# Reshaping a nanobody interface against an archaeal HxlR-type protein

The target is an archaeal protein containing an HxlR-type helix-turn-helix domain, and the binder is a 113-residue nanobody. All structures and binding changes here are computed and scored, not measured in a lab.

Target sequence: MAFNQQDGNEEICPVVSAIESVGTEARLLVLHYLFDGEKGFNELLRATKLSSKTLSLTLKFLESKSIVEREVVSTRPFKVMYRLTEKGYDLKPVFDELGRWGRKWGDSLL

Starting nanobody: DVQLVESGGGLVQPGGSLRLSCAASESYIKGKAMAWYRQGPGEQRELVAVILSGGNTYYADSVKGRFTISRDNAKNMVYLLMSNLRPEDTAVYYCNRLDRRPWGQGTQVTVSS

Structure prediction before any mutation:
């Protein structure tokens, strides 16, 4: 999807809108690691290698867009789980294609 | 409380097929992504297959090409067709919305000769 400008009107390209919603490394890493099921905060820290501050801000953003859900699943001990919504899971084909592209071109990207 | 009833499990030989069924109330499944999970002996529950409300499907790598998730919205049913079953597919299988609680009783699938 290419960026577009038309005479007399500005439109937001759906690809640009998607990039603005999920197009940071932190957001993509969180999404990647949630496709196989819900995870706690510390699990996501270990998987993504993000700082605690960055992960927290990333999860709050994704929650504000209804891409990720947060649920308190226990209060003794206190435990929170994060999971993808259906909107979040709908991105799976995009990640599959990134994987295919990365496998095809991976040696030449080094 | 929402009731999910998984059924269709049983004992099969390697290479065999089974179709699991999941019945739920309309209010629980209408417009929602649904999924099948499984839990083998001594293992954590793992996601097996997902079907979105619009019909798009996704599968764990371990079952891709062998399992098919489907839904019948008119009957409030979700299905898992399992083909070419292997001993490692032995597990209790659960149906639910994506990682939602509570879980049903599940249905046992045992693959052995």
């Amino acid at each position: 999807m290419a960026f577009n400008q038309q005479d007399g009107n500005e439109e937001i390209c759906p690809v640009v809108s998607a990039i603005e919603s999920v197009g940071t490394e932190a957001r993509l890493l969180v999404l990647h690691y949630l496709f196989d099921g819900e995870k706690g905060f510390n699990e996501l820290l270990r998987a993504t290698k993000l700082s605690s501050k960055t992960l927290s801000l990333t999860l709050k953003f994704l929650e504000s867009k209804s891409i990720v859900e947060r649920e308190v699943v226990s209060t003794r001990p206190f435990k929170v789980m994060y999971r993808l919504t259906e909107k979040g899971y709908d991105l799976k084909p995009v990640f599959d294609e990134l994987g295919r592209w990365g496998r095809k071109w991976g040696d030449s990207l080094l | 409380d929402v009731q999910l009833v998984e059924s269709g499990g049983g004992l099969v030989q390697p290479g065999g097929s089974l179709r699991l069924s999941c019945a739920a109330s309309e209010s629980y499944i209408k417009g929602k992504a649904m999924a099948w999970y499984r839990q083998g002996p001594g293992e954590q529950r793992e996601l097996v297959a997902v079907i979105l409300s619009g019909g798009n499907t996704y599968y764990a790598d371990s079952v891709k090409g062998r399992f098919t998730i489907s839904r019948d919205n008119a009957k409030n049913m979700v299905y898992l067709l399992m083909s070419n079953l292997r001993p490692e597919d032995t597990a209790v299988y659960y149906c639910n919305r994506l990682d939602r609680r509570p879980w049903g009783q599940g249905t046992q699938v045992t693959v052995s000769s």

Numbering runs sequentially along each chain, without an antibody scheme. The nanobody sits against a target helix bearing E86, Y89, D90, K92 and P93. Binder A33, L52 and S53 gather around target E86, binder L47 and L98 rest on target Y89, and binder Y58 covers target K92 and P93. In CDR3, D99, R100 and R101 reach a neighboring, largely acidic patch of loop and strands.

Each candidate is built on and compared with the template, meaning the best design so far.

## G54N and R100E

This pair is inferior to the starting design by the score. In the template, binder G54 only grazes target E86, while binder R100 forms a salt bridge with target E69. Glutamate could turn that attraction into repulsion, but the candidate has no reliable pose, and neither substitution is tested alone.

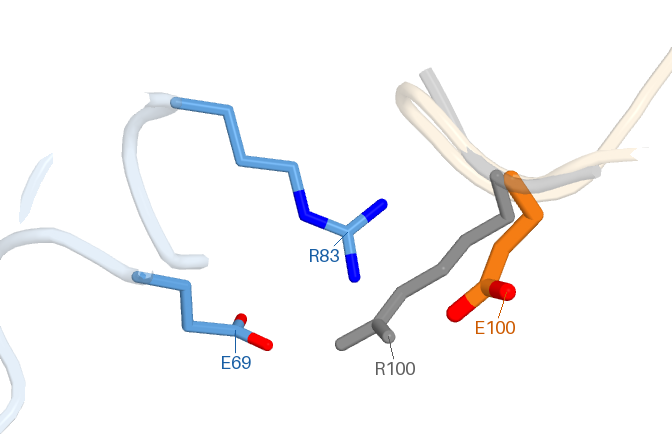
R100E beside target E69 and R83, with the old side chain gray, the new one orange and target residues blue. Throughout, dashed lines are the polar contacts of just the one model drawn; some don't hold up in repeat predictions, and the text doesn't count them.

## G54N and D99A

Together, these substitutions are predicted to weaken binding greatly. Binder D99 lies against target E38 and R83 and hydrogen-bonds to the E38 backbone. Alanine cannot make that side-chain bond, but with the pose uncertain and G54N also present, the cause is unresolved.

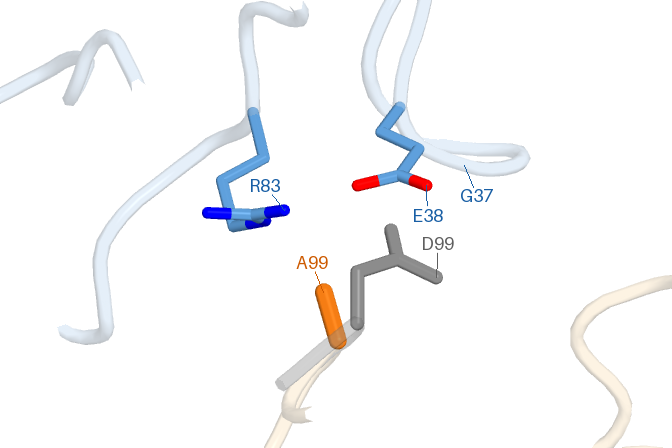
D99A near target G37, E38 and R83.

## A33I, Y58H and D99F

This candidate is far inferior by the score and cannot be placed with confidence. It alters three contacts at once: binder A33 on target E86, binder Y58 on target K92 and P93, and binder D99 on target E38 and R83. Added bulk at 33 or 99 may crowd the interface.

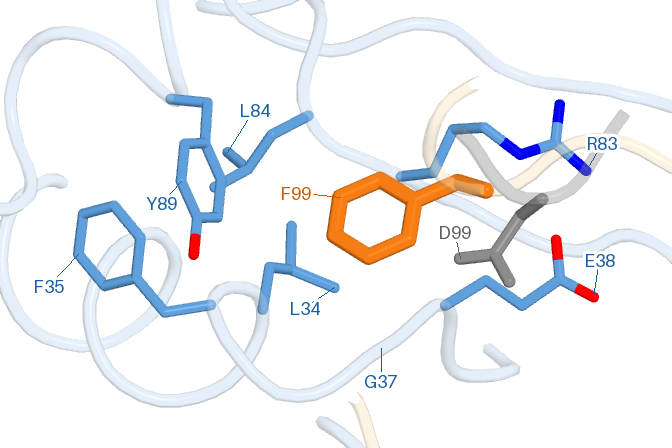
D99F amid target F35, E38, R83, L84 and Y89.

## L52Y

L52Y alone is predicted to weaken binding sharply. Binder L52 rests against target E86 and D90, and no dependable pose emerges with tyrosine. A large, rigid ring probably fits poorly beside these two carboxylates.

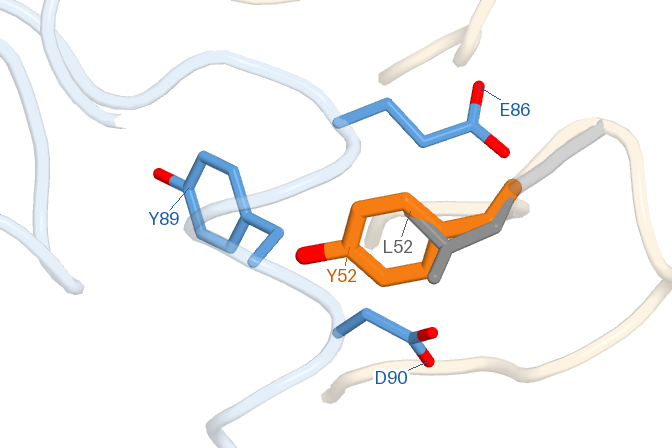
L52Y laid onto the template's pose, with target E86, Y89 and D90.

## K32R

Although it preserves the charge, K32R is far inferior by the score. Binder K32 only brushes target E86, and the candidate's placement is uncertain, so the contacts do not explain the drop.

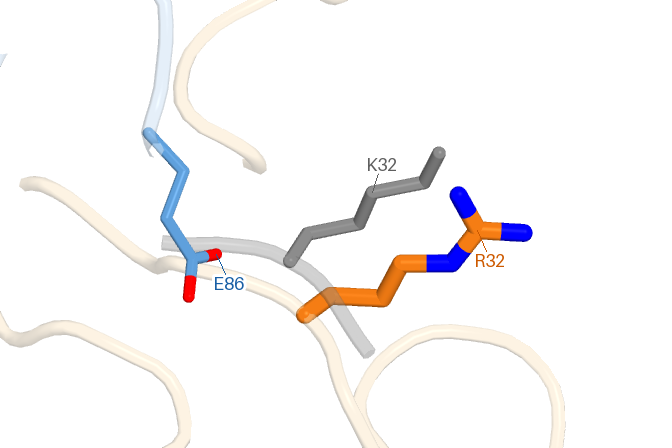
K32R next to target E86.

## V50L and D99G

This pair is predicted to strengthen binding and becomes the template. Binder V50 hardly reaches target Y89, whereas the longer leucine packs against it. G99 keeps only glancing contact with target E38 and R83, and binder L98 gains packing on target E86.

Better coverage of the aromatic ring may help, as may removing a negative charge beside E38. The earlier candidates with alanine or phenylalanine at 99 also removed that charge, so glycine's flexibility could matter too. Neither substitution can take sole credit.

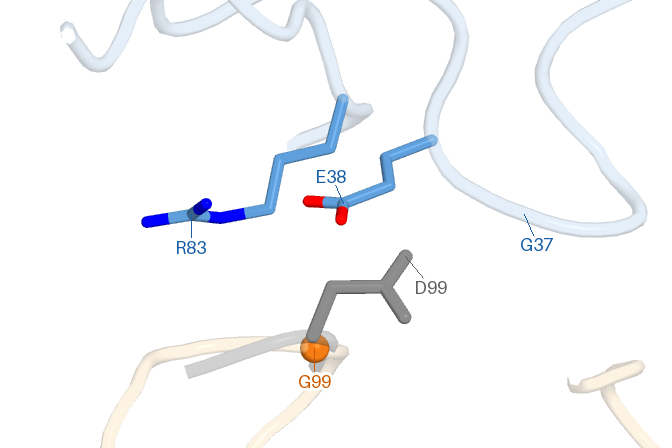
D99G alongside target G37, E38 and R83.

## L50F, G99P and R100K

By the score, this combination is far inferior to the new template, and it yields no trustworthy pose. Phenylalanine may be too large where binder L50 meets target Y89, proline restricts the CDR3 backbone, and lysine may reach target E69 less well than arginine. Any of these could contribute.

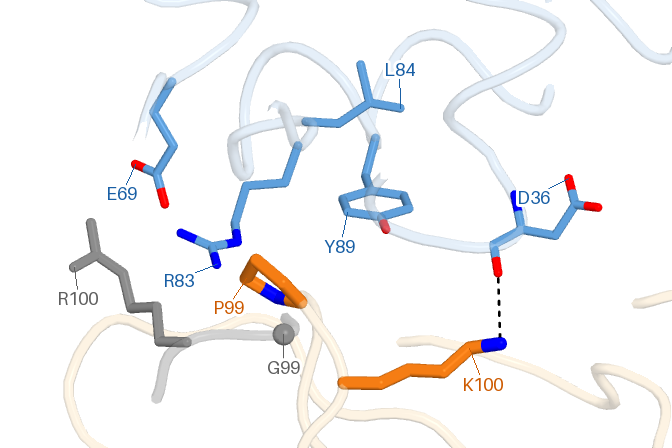
G99P and R100K with target D36, E69, R83 and Y89.

## L52R

L52R is superior by the score and is carried forward. Binder R52 keeps leucine's packing on target E86 and adds salt bridges to both E86 and D90. A flexible, positive side chain appears to suit this acidic pair, in contrast to tyrosine.

The pose also shifts. Binder Y37 gains packing on target D36 and a hydrogen bond to target Y89, and binder Y58 gains one to target K92. In exchange, binder S53 loses its hydrogen bonds to target E86, and binder R101 its salt bridge to target E71.

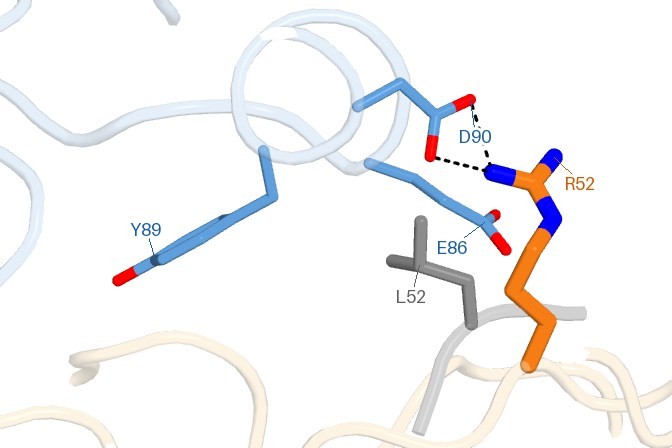
L52R facing target E86, Y89 and D90.

## L50V

Restoring valine is predicted to weaken binding greatly. Binder L50 leans on target Y89, while the shorter V50 makes no lasting target contact. In this template, leucine's extra reach seems important.

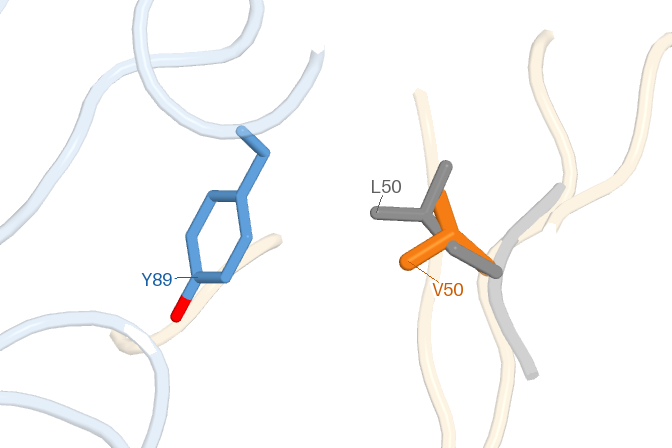
L50V beside target Y89.

## Y58F

Y58F is inferior by the score. Binder Y58 hydrogen-bonds to target K92 and D96 and packs against both, as well as P93. Phenylalanine stays on K92 and P93 but loses the bonds and the D96 contact. Elsewhere, binder D61 settles against target D96 and binder Y37 leaves target D36. The likely cost is giving up the hydroxyl without gaining new packing at this position.

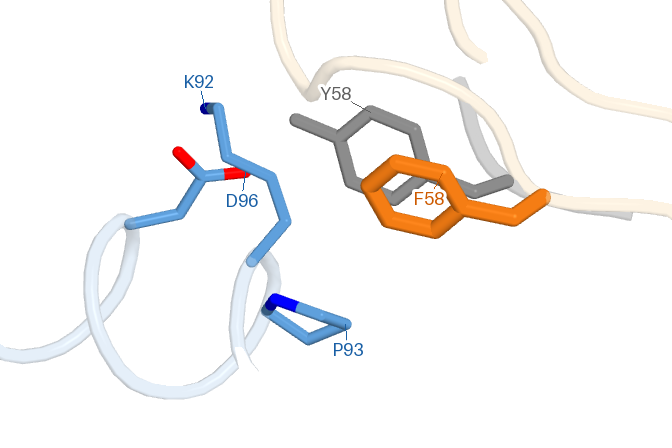
Y58F with target K92, P93 and D96.

## A33H and Y58D

These substitutions are predicted to weaken binding. Binder H33 keeps alanine's packing on target E86 and adds a backbone hydrogen bond to it, plus a hydrogen bond to target D90. Binder D58, however, holds no steady contact, perhaps because it is short and shares the charge of target D96.

The pose shifts, bringing salt bridges from binder R97 and R101 to target E86 and E71, respectively. Binder Y37 loses its contacts with target D36 and Y89, and binder R52 its bridge to E86. New polar contacts evidently do not guarantee a predicted gain.

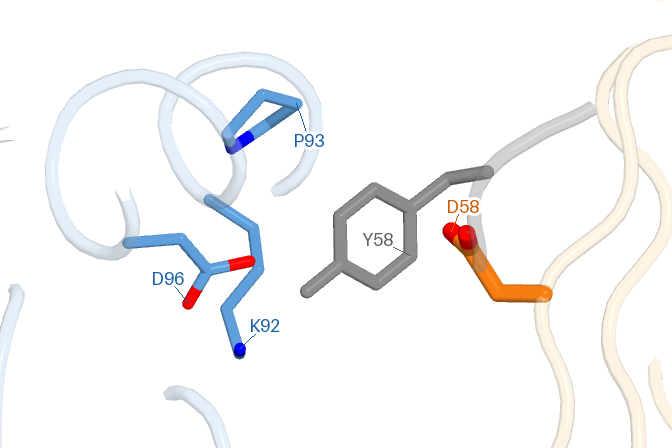
Y58D near target K92, P93 and D96.

## Y58N

Asparagine at 58 is inferior by the score. It hydrogen-bonds to target D90 but gives up tyrosine's contacts with target K92, P93 and D96, and binder Y37 again comes off target D36. A small polar group apparently cannot replace broad coverage of the helix.

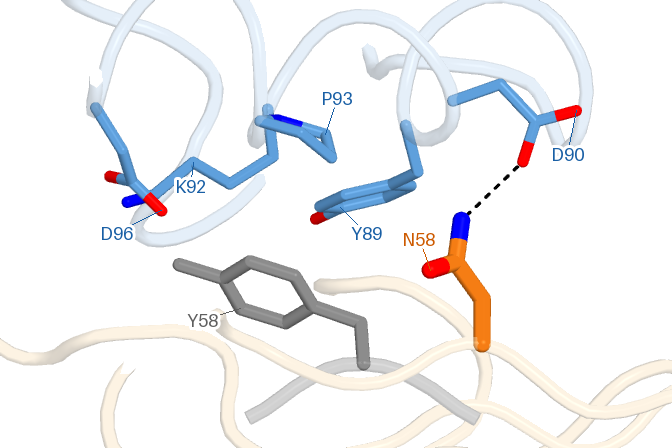
Y58N among target Y89, D90, K92, P93 and D96.

## Y58V and L98Y

A large weakening of binding is predicted for this pair, whose pose is unreliable. Valine offers less surface to the target helix than binder Y58, while tyrosine adds bulk where binder L98 meets target E86 and Y89. This candidate cannot separate the two effects.

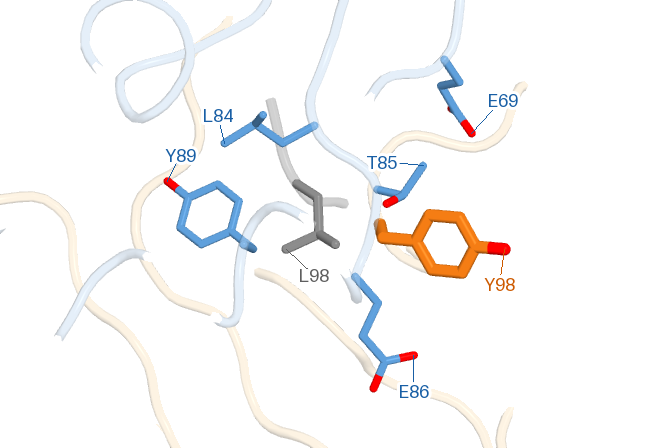
L98Y with target E69, L84, T85, E86 and Y89.

## I29F and Y58F

This candidate is inferior by the score. Binder position 29 has no stable target contact with either side chain. F58 again lies on target K92 and P93 without tyrosine's hydrogen bonds, and the outcome resembles that of Y58F alone.

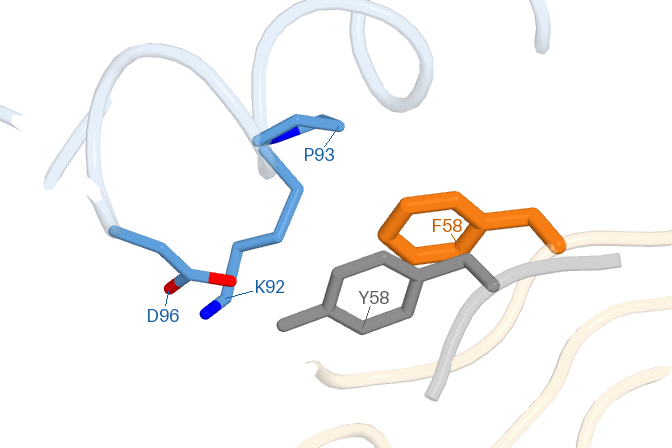
Y58F alongside target K92, P93 and D96.

## L50V, R52K and Y58I

The three together are predicted to strengthen binding, and all enter the template. Binder I58 gives up tyrosine's hydrogen bonds but packs across target Y89, D90, K92 and P93. Binder K52 retains the packing on target E86 and the salt bridge to D90, though not the bridge to E86. Binder S53 recovers its hydrogen bonds to E86, binder D61 gains a backbone hydrogen bond to target D96, and binder L98 loses its E86 contact.

Binder V50 now reaches target Y89, which it failed to do as a lone substitution. Its new neighbors plausibly let the surfaces fit together differently, so a substitution that is costly in one setting can be tolerated in another.

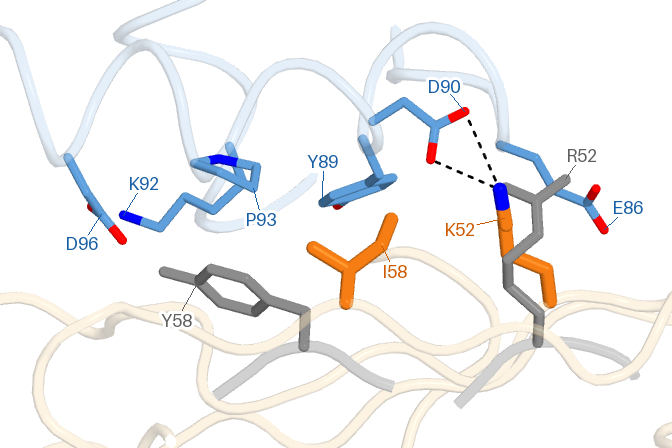
Y58I and R52K along target E86, Y89, D90, K92, P93 and D96.

## L98Y

On its own, L98Y is far inferior by the score. Binder L98 touches target Y89, while tyrosine contacts both E86 and Y89 and adds a backbone hydrogen bond to Y89. Binder K52 and R100 also gain salt bridges. However, binder A33, R45 and V50 lose their respective contacts with target E86, D36 and Y89, suggesting that the larger ring disturbs the surrounding fit.

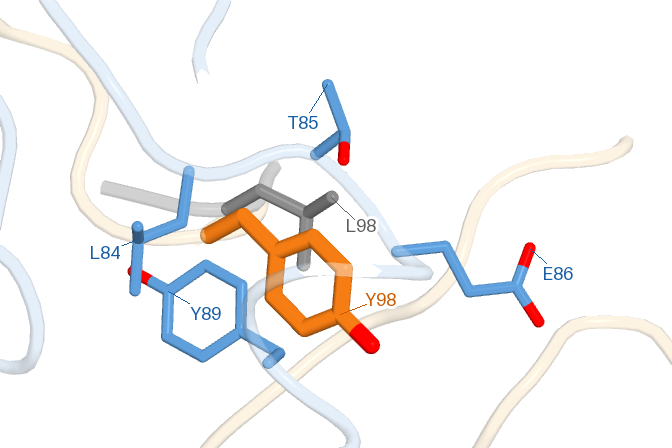
L98Y next to target L84, T85, E86 and Y89.

## G31I, K52F and G99N

Binding is predicted to weaken greatly with this combination, and no convincing pose is found. Binder G31 has no persistent target contact in the template. Phenylalanine at 52 cannot form lysine's salt bridge to target D90, and asparagine may disturb the backbone-to-backbone hydrogen bond between binder G99 and target E38. Their separate effects are unknown.

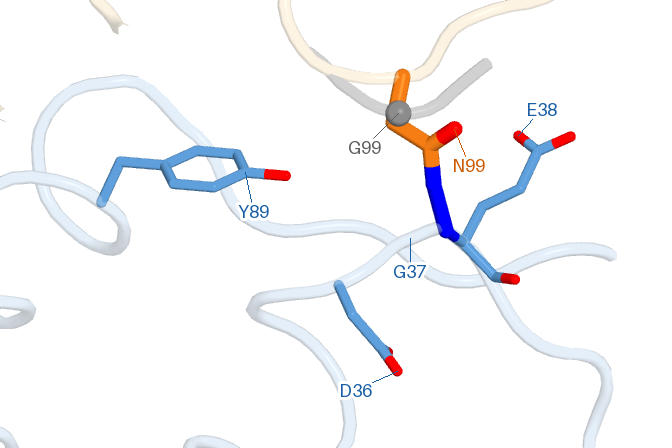
G99N near target D36, G37, E38 and Y89.

## R100Q and R101E

This pair is inferior by the score. Binder Q100 stays against target R83 but lacks arginine's salt bridge to target E69. Binder E101 loses the salt bridge to target E43 and the packing on target M81, and it places a negative charge beside target E38. Although binder L98 gains a backbone hydrogen bond to target Y89, the acidic patch seems to prefer positive partners.

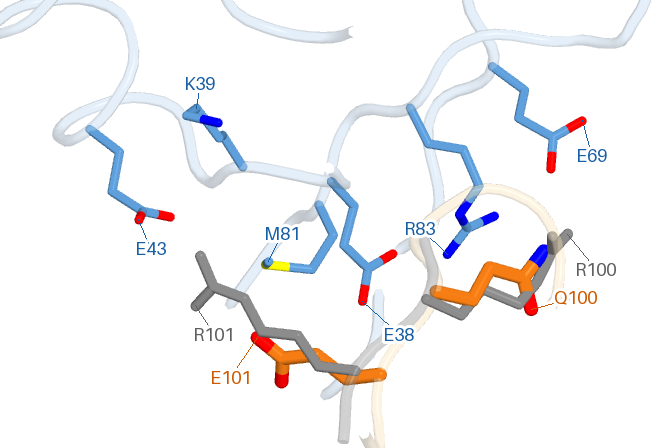
R100Q and R101E with target E38, E43, E69, M81 and R83.

## The final design

The best design is the template produced by L50V, R52K and Y58I. It differs from the start by L52K, Y58I and D99G, since position 50 has returned to valine. It is far superior to the start by the score, and its interface is predicted with confidence.

Final nanobody: DVQLVESGGGLVQPGGSLRLSCAASESYIKGKAMAWYRQGPGEQRELVAVIKSGGNTIYADSVKGRFTISRDNAKNMVYLLMSNLRPEDTAVYYCNRLGRRPWGQGTQVTVSS

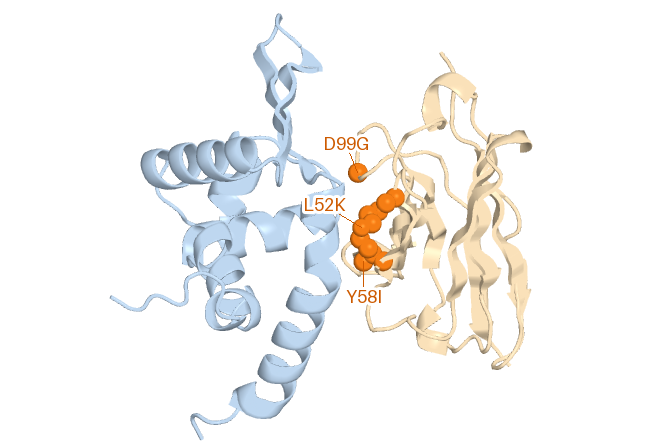
The final complex, with the target pale blue, the binder pale orange and side chains that differ from the start as orange spheres.

## What this target wants from a binder

The predictions favor aliphatic packing around target Y89, flanked by positive charges facing the acidic residues. Binder L47, V50, I58 and L98 surround that ring, and binder Y37 hydrogen-bonds to it. Position 50 takes leucine or valine depending on its neighbors. Position 58 favors broad contact with the helix, from isoleucine in the final setting or hydrogen-bonding tyrosine in the earlier one.

Opposite target E86 and D90, the favored designs carry lysine or arginine at 52, supported by the small A33 and S53. In CDR3, they have glycine at 99 beside target E38, with binder R100 and R101 reaching target E69 and E43.

The predictions disfavor aromatic rings at 52 and 98, short polar residues at 58, and arginine at 32. Removing the positive charges at 100 and 101 also looks unfavorable, although that evidence comes only from combined substitutions.